Designing a nanobody against an ANR family transcriptional regulator

The target is an ANR family transcriptional regulator from Enterobacteriaceae.

Target sequence: MKRFHCSEKLNNPETEKFCQDIAEQYRTAPDSAVAWFKQALRSKPLTYWECVVIRERVSDLIKINQATAEGQNEPI

Starting nanobody, numbered sequentially along its chain: QVQLQESGGGLVQAGGSLRLSCTTSGRTSSIEELSWFRQAPGEEREFVGAIFWREGITYYADSVKGRFTISRDNAKNTFYLQMNSLKTEDTAVYYCAAAKNLFSTLLVGELDYWGQGTQVTVSS

All structures and outcomes here are computed predictions that no measurement has verified.

The starting binder has no reliable placement on the target, so its contacts are unknown. True or false: with Glu32 to Ile in CDR1, and Glu55 to Arg and Ile57 to Arg in CDR2, it is predicted to bind less well.

Prediction: True. The variant cannot be placed reliably either, so no contact explains the loss.

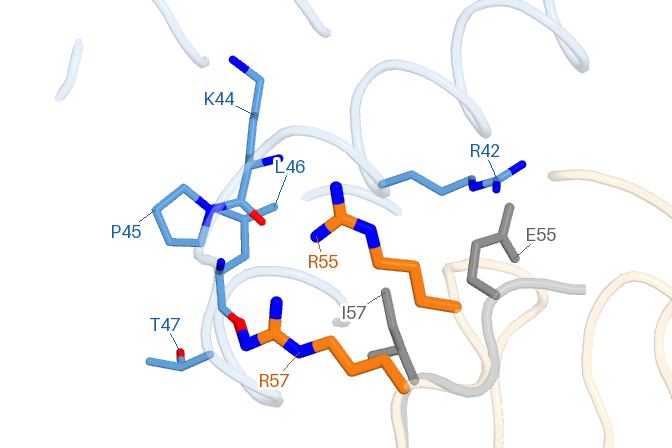
Ile57 to Arg and Glu55 to Arg near target Arg42 and Lys44, with the old binder overlaid on the new pose, old side chains gray, new ones orange and target residues blue. Only one of the repeated predictions is pictured each time, with dashes for its possible hydrogen bonds; the description keeps to bonds found in a majority of the models.

If the starting binder carried Leu106 to Phe, Val108 to Ala and Gly109 to Asp, all in CDR3, would its modelled binding get stronger?

Prediction: No, it would stay about the same, and its placement remains uncertain.

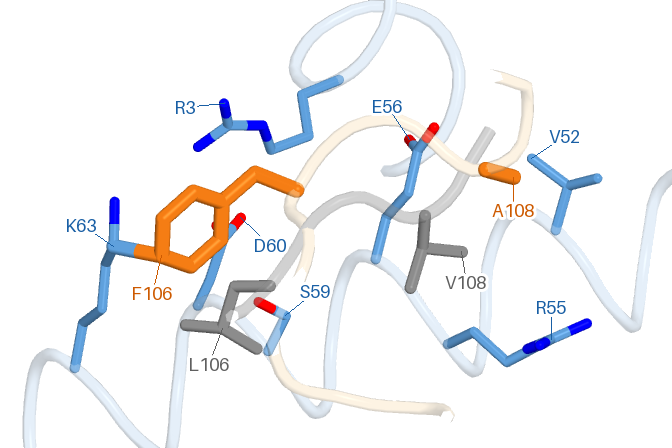
Leu106 to Phe and Val108 to Ala near target Val52, Arg55 and Glu56.

What do Glu33 to His in CDR1, and Phe103 to Leu and Leu106 to Ile in CDR3, do to the starting binder's predicted affinity?

Prediction: They lower it. There is no trustworthy interface from which to read a cause.

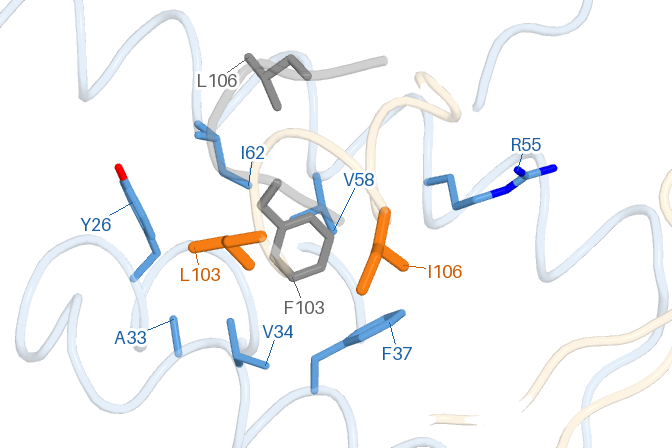
Phe103 to Leu and Leu106 to Ile near target Tyr26, Phe37 and Arg55.

True or false: with Glu32 to His in CDR1, and Val108 to Pro and Glu110 to Gly in CDR3, the binder is expected to bind less well than the start.

Prediction: False; it binds about as well, still without a settled position. The start remains the working design.

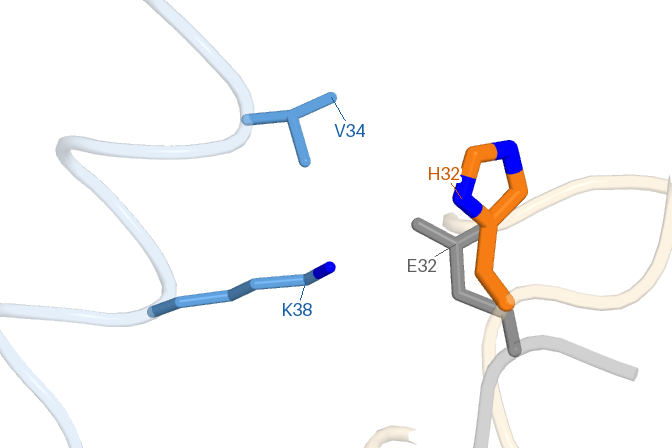
Glu32 to His near target Val34 and Lys38.

If the binder's CDR3 carried Ala99 to Leu, Leu102 to Val and Leu107 to Arg, would predicted binding get stronger?

Prediction: Yes, and this variant becomes the working design. An interface now emerges. Binder Val102 rests against target Val34 and makes a backbone hydrogen bond to target Arg55, which binder Leu99 only grazes. Binder Arg107 forms a salt bridge with target Glu56, though it also lies near the positive target Arg3. A compact hydrophobic side chain and a new charge pair plausibly seat the loop, but their shares cannot be separated.

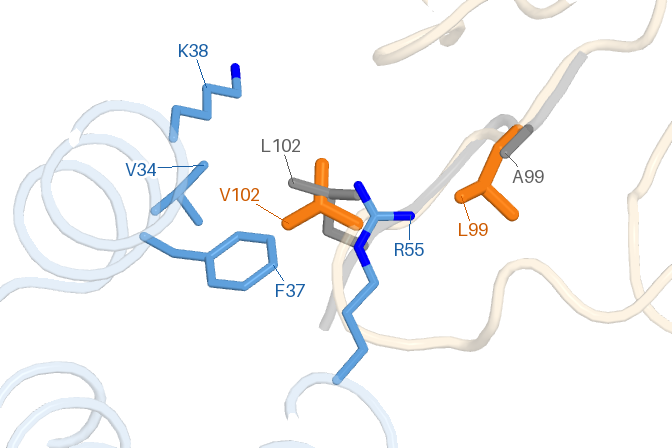
Leu102 to Val and Ala99 to Leu near target Val34, Phe37 and Arg55.

Binder Glu32 and Glu33 form salt bridges with target Lys38 and Arg55, respectively, and binder Ile57 lies against target Lys38 and Arg42. What do Glu32 to Gln, Glu33 to Gln and Ile57 to Glu do to computed affinity?

Prediction: They lower it sharply, and the binder loses its defined placement. Giving up both charge pairs along with a hydrophobic contact is probably too costly.

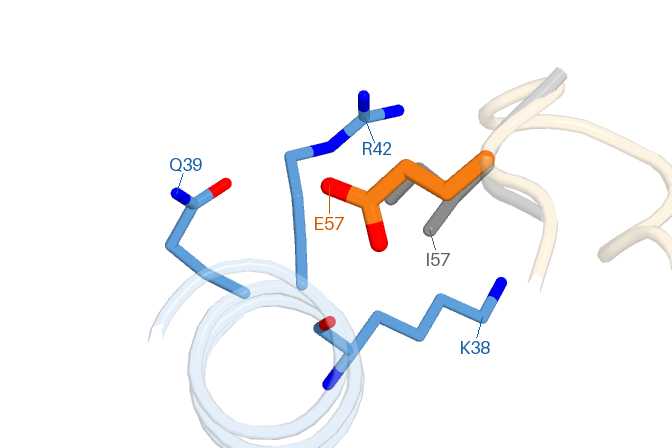
Ile57 to Glu, overlaid on the earlier pose, near target Lys38 and Arg42.

Binder Glu55 pairs with target Lys38, and binder Tyr59, in CDR2, hydrogen-bonds to target Arg55. Binder Phe103 nestles among the target's helical residues Ile22, Tyr26, Val34, Phe37, Val58 and Ile62. True or false: with Glu55 to Asp, Tyr59 to Phe and Phe103 to Leu, predicted binding falls below that of the working design.

Prediction: True, and the binding position becomes uncertain. Leucine may underfill the hydrophobic pocket, although the missing tyrosine hydroxyl could also matter.

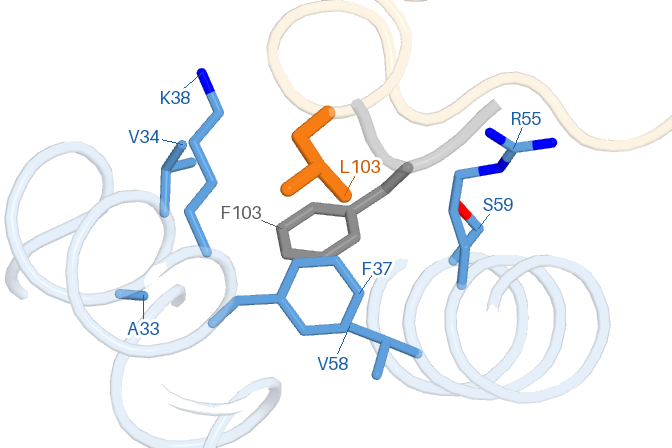
Phe103 to Leu near target Val34, Phe37 and Val58.

Binder Thr58 has no lasting target contact, unlike binder Glu32 with its salt bridge and Phe103 in its pocket. If the binder carried Glu32 to Asp, Thr58 to Ala and Phe103 to Leu, would modelled binding get stronger?

Prediction: No, it would weaken, leaving no dependable interface. Every variant with Leu103 has lost ground, which suggests that the aromatic ring matters, though that replacement never appears alone.

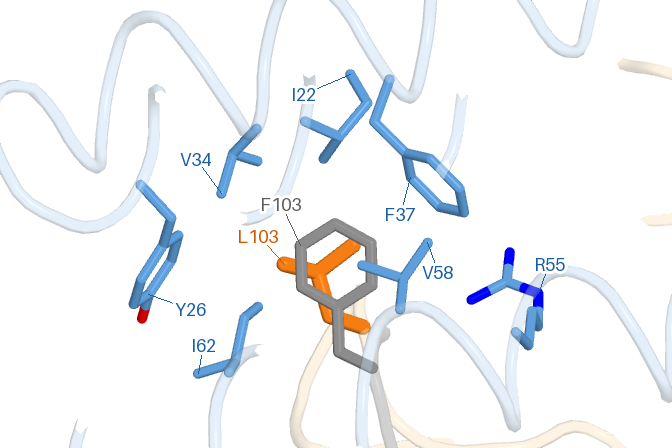
Phe103 to Leu near target Ile22, Tyr26, Phe37 and Ile62.

Binder Val108 makes no steady contact, while binder Glu32 pairs with target Lys38 and binder Phe103 fills the pocket. What do Glu32 to Leu, Phe103 to Trp and Val108 to Asp do to predicted affinity?

Prediction: They lower it, and the new contacts cannot be assigned. Tryptophan may be too bulky for the pocket, and leucine offers the lysine no polar partner.

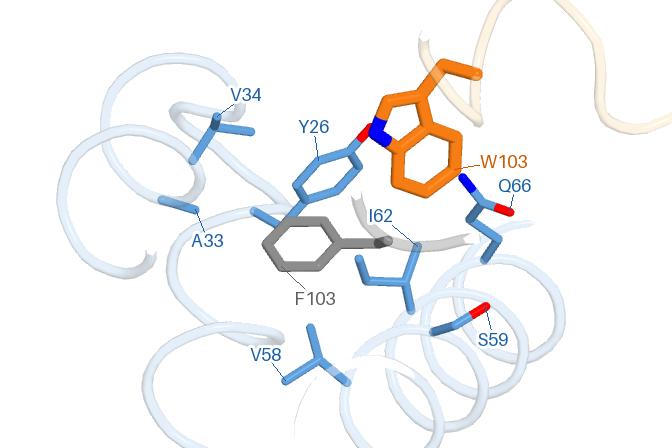
Phe103 to Trp, overlaid on the earlier pose, near target Tyr26, Val58 and Ile62.

In CDR2, binder Glu55 pairs with target Lys38, binder Gly56 has no regular partner, and binder Tyr59 hydrogen-bonds to target Arg55. True or false: with Glu55 to Asp, Gly56 to Leu and Tyr59 to Gln, the binder is expected to bind less well.

Prediction: False; it binds about as well, and the working design is unchanged. Binder Asp55 keeps the salt bridge, and Leu56 finds no steady partner. Binder Gln59 touches target Cys51 and hydrogen-bonds to the backbone of target Leu46, while binder Phe52 and Val102 gain packing. These contacts may offset the lost tyrosine bond.

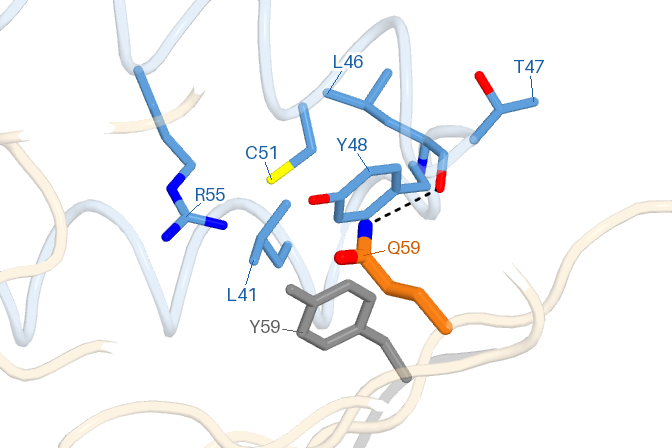
Tyr59 to Gln near target Leu46, Cys51 and Arg55.

Binder Leu106 leans on target Arg55, while binder Lys100 and Asn101 have no consistent contacts. If CDR3 carried Lys100 to Arg, Asn101 to Gln and Leu106 to Pro, would computed binding get stronger?

Prediction: Yes, and all three replacements enter the working design. Binder Pro106 sits against target Val52 and Arg55 and gains a backbone hydrogen bond with target Tyr48. Binder Gln101 only brushes target Arg55, and binder Arg100 stays unengaged. Binder Phe52 and Val102 add packing against target Arg55 and Phe37, respectively. Proline restricts the backbone and may hold the loop in a suitable shape, though its effect is not isolated.

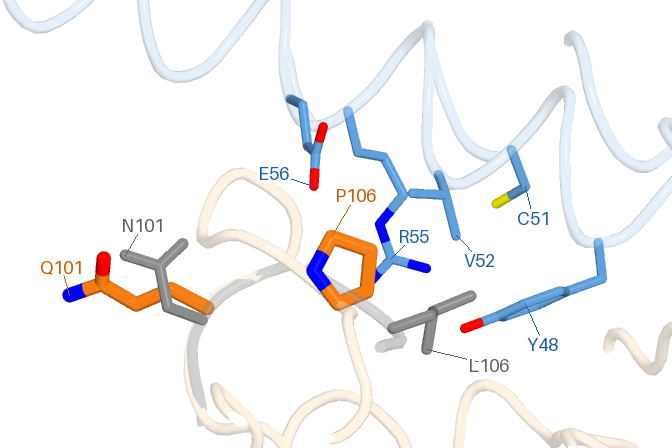
Leu106 to Pro and Asn101 to Gln near target Tyr48, Val52 and Arg55.

Binder Tyr59 now meets target Tyr48, Cys51 and Arg55; binder Val102 meets target Val34, Phe37 and Arg55; and binder Pro106 holds the contacts just described. What do Tyr59 to Ile, Val102 to Trp and Pro106 to Gln do to modelled affinity?

Prediction: They lower it, and no clear binding arrangement survives. Tryptophan may crowd the target helix, while the other replacements remove a hydroxyl and a backbone restraint.

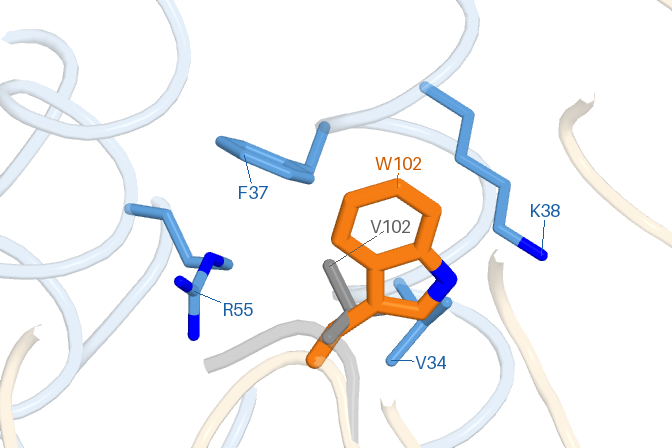
Val102 to Trp near target Val34, Phe37 and Lys38.

Binder Glu32 pairs with target Lys38, and binder Tyr59 hydrogen-bonds to target Arg55, which binder Leu99 skims. True or false: with Glu32 to Arg, Tyr59 to Leu and Leu99 to Asn, predicted binding no longer matches the working design's.

Prediction: True, it is far weaker, and the variant has no reliable placement. Arginine would probably repel the target lysine, and leucine cannot replace the tyrosine's hydrogen bond.

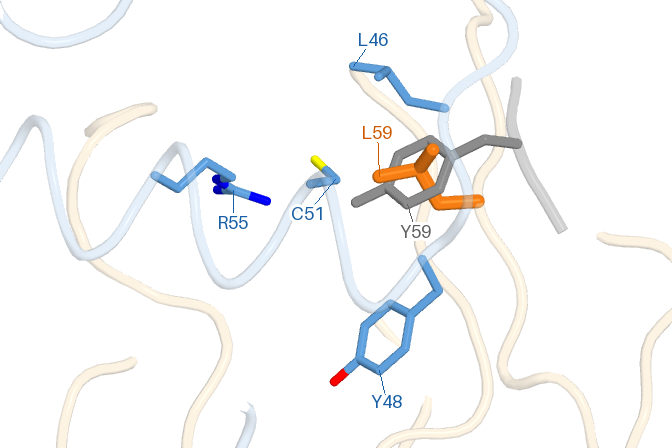
Tyr59 to Leu near target Tyr48, Cys51 and Arg55.

Binder Thr105 rests on target Glu56, while binder Tyr59 and, marginally, Leu99 reach target Arg55. If the binder carried Tyr59 to Asp, Leu99 to Ile and Thr105 to Val, would its expected binding get stronger?

Prediction: No, it would weaken greatly, with the interface left unresolved. Aspartate may be too short to stand in for tyrosine, and valine puts a purely nonpolar group beside the target's carboxylate.

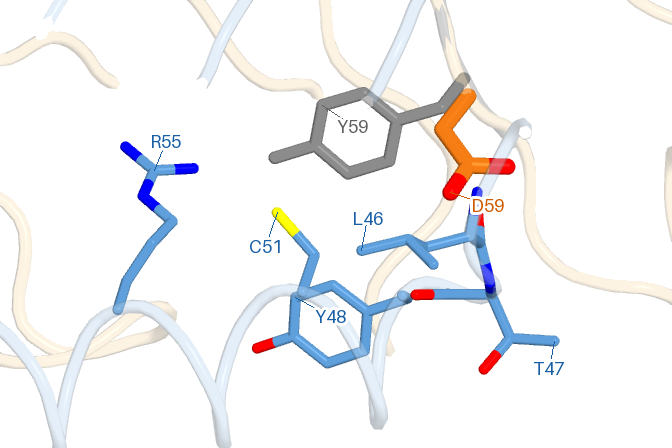
Tyr59 to Asp, overlaid on the earlier pose, near target Tyr48, Cys51 and Arg55.

Binder Ile57 lies along target Lys38 and Arg42, binder Ser104 just reaches target Arg55, and binder Pro106 engages target Tyr48, Val52 and Arg55. What do Ile57 to Gln, Ser104 to Thr and Pro106 to Tyr do to predicted affinity?

Prediction: They lower it, and the binder's position is again in doubt. Possible causes are a looser CDR3 and poorer packing against the hydrocarbon stems of target Lys38 and Arg42.

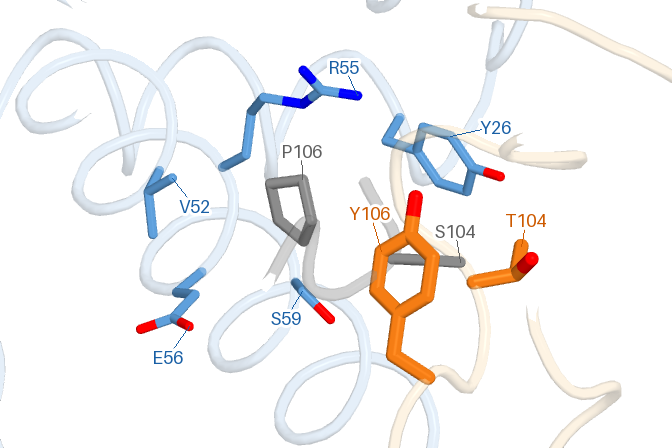
Pro106 to Tyr and Ser104 to Thr, overlaid on the earlier pose, near target Val52, Arg55 and Ser59.

Binder Glu32 forms a salt bridge with target Lys38, binder Thr105 touches target Glu56, and binder Glu110 has no stable contact. True or false: with Glu32 to Gln, Thr105 to Ser and Glu110 to Asp, the binder is predicted to bind less well.

Prediction: False; it binds far better and becomes the working design. Binder Gln32 hydrogen-bonds to target Lys38, so a charge is not essential there. Binder Ser105 keeps the contact with target Glu56 and adds a hydrogen bond, perhaps because the smaller side chain orients its hydroxyl more freely. Binder Asp110 lies near the same glutamate, a seemingly unfavorable meeting of like charges. The contacts only partly explain so large a gain, and no single replacement can claim it.

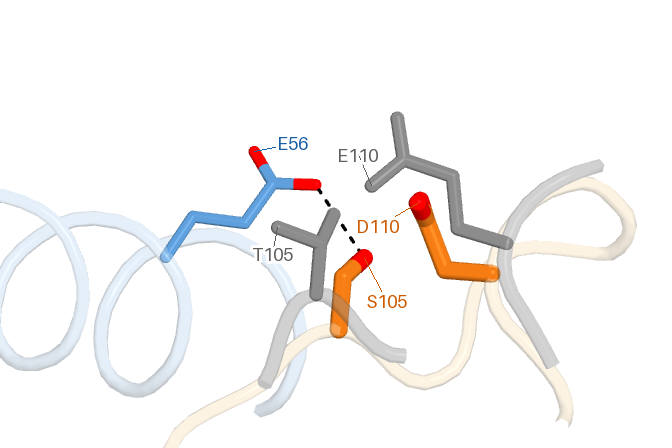
Thr105 to Ser and Glu110 to Asp near target Glu56.

Binder Val102 fits against target Val34 and Phe37. Binder Ser105 and Arg107 both bond to target Glu56, and the arginine also lies across target Trp49 and Val52. If the binder carried Val102 to Leu, Ser105 to Thr and Arg107 to Leu, would modelled binding get stronger?

Prediction: No, it would be much weaker, with no trustworthy placement. All three replacements restore starting residues, probably undoing the polar grip on target Glu56 and the close fit of the valine.

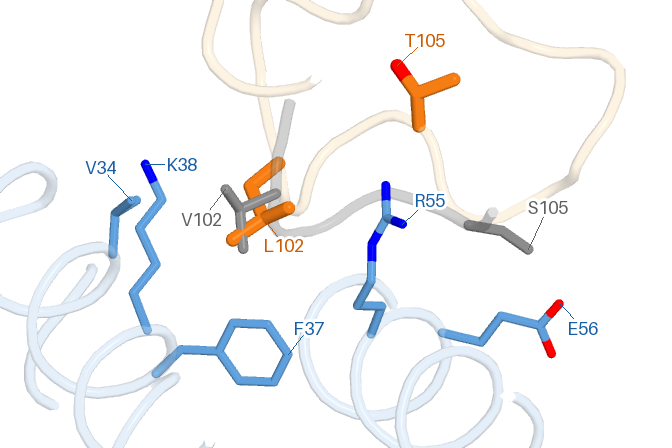
Val102 to Leu and Ser105 to Thr near target Val34, Phe37 and Glu56.

Binder Tyr59 hydrogen-bonds to target Arg55, binder Ser104 lightly touches target Arg55, Glu56 and Ser59, and binder Pro106 presses against target Tyr48, Val52 and Arg55. What do Tyr59 to Phe, Ser104 to Arg and Pro106 to Ala do to computed affinity?

Prediction: They lower it. Binder Phe59 rests against target Thr47, Tyr48 and Cys51 but loses the hydrogen bond. Binder Ala106 makes only glancing contacts and lacks the backbone bond to target Tyr48, while binder Arg104 hardly engages. These losses apparently outweigh new contacts from binder Glu33 to target Tyr48 and from binder framework Phe47 to target Trp49.

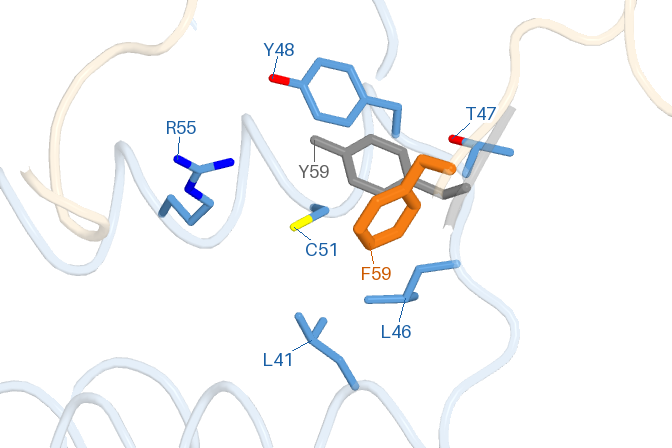
Tyr59 to Phe near target Thr47, Tyr48, Cys51 and Arg55.

The best design overall carries Glu32 to Gln, Ala99 to Leu, Lys100 to Arg, Asn101 to Gln, Leu102 to Val, Thr105 to Ser, Leu106 to Pro, Leu107 to Arg and Glu110 to Asp. It is predicted to bind far better than the start, with moderate confidence in its interface.

Final sequence: QVQLQESGGGLVQAGGSLRLSCTTSGRTSSIQELSWFRQAPGEEREFVGAIFWREGITYYADSVKGRFTISRDNAKNTFYLQMNSLKTEDTAVYYCAALRQVFSSPRVGDLDYWGQGTQVTVSS

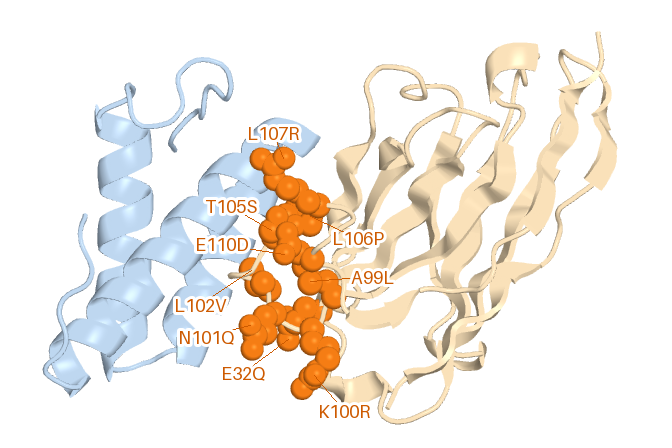
The final complex, with the target pale blue, the binder pale orange and side chains that differ from the start as orange spheres.

The predictions favor a binder whose CDR3 fits closely against the target's helices: Phe103 in the hydrophobic pocket, a compact Val102 beside it, and a rigid Pro106 against target Tyr48, Val52 and Arg55. They also favor a small hydrogen-bond donor at binder position 105 and a positive side chain at 107, both facing target Glu56.

Outside CDR3, they favor polar or acidic partners for the target's basic residues, with binder Gln32 and Glu55 at target Lys38, and binder Glu33 at target Arg55. Binder Phe47, Phe52 and Ile57 supply hydrophobic packing. Binder position 59 appears to want a side chain that both packs and hydrogen-bonds, as tyrosine and glutamine do.

Because replacements always come in groups, the warnings are inferences. In the binder, the predictions disfavor leucine or tryptophan at 103, larger residues at 102, loss of proline at 106, polar residues at 57, nonpolar residues or aspartate at 59, and a positive charge at 32.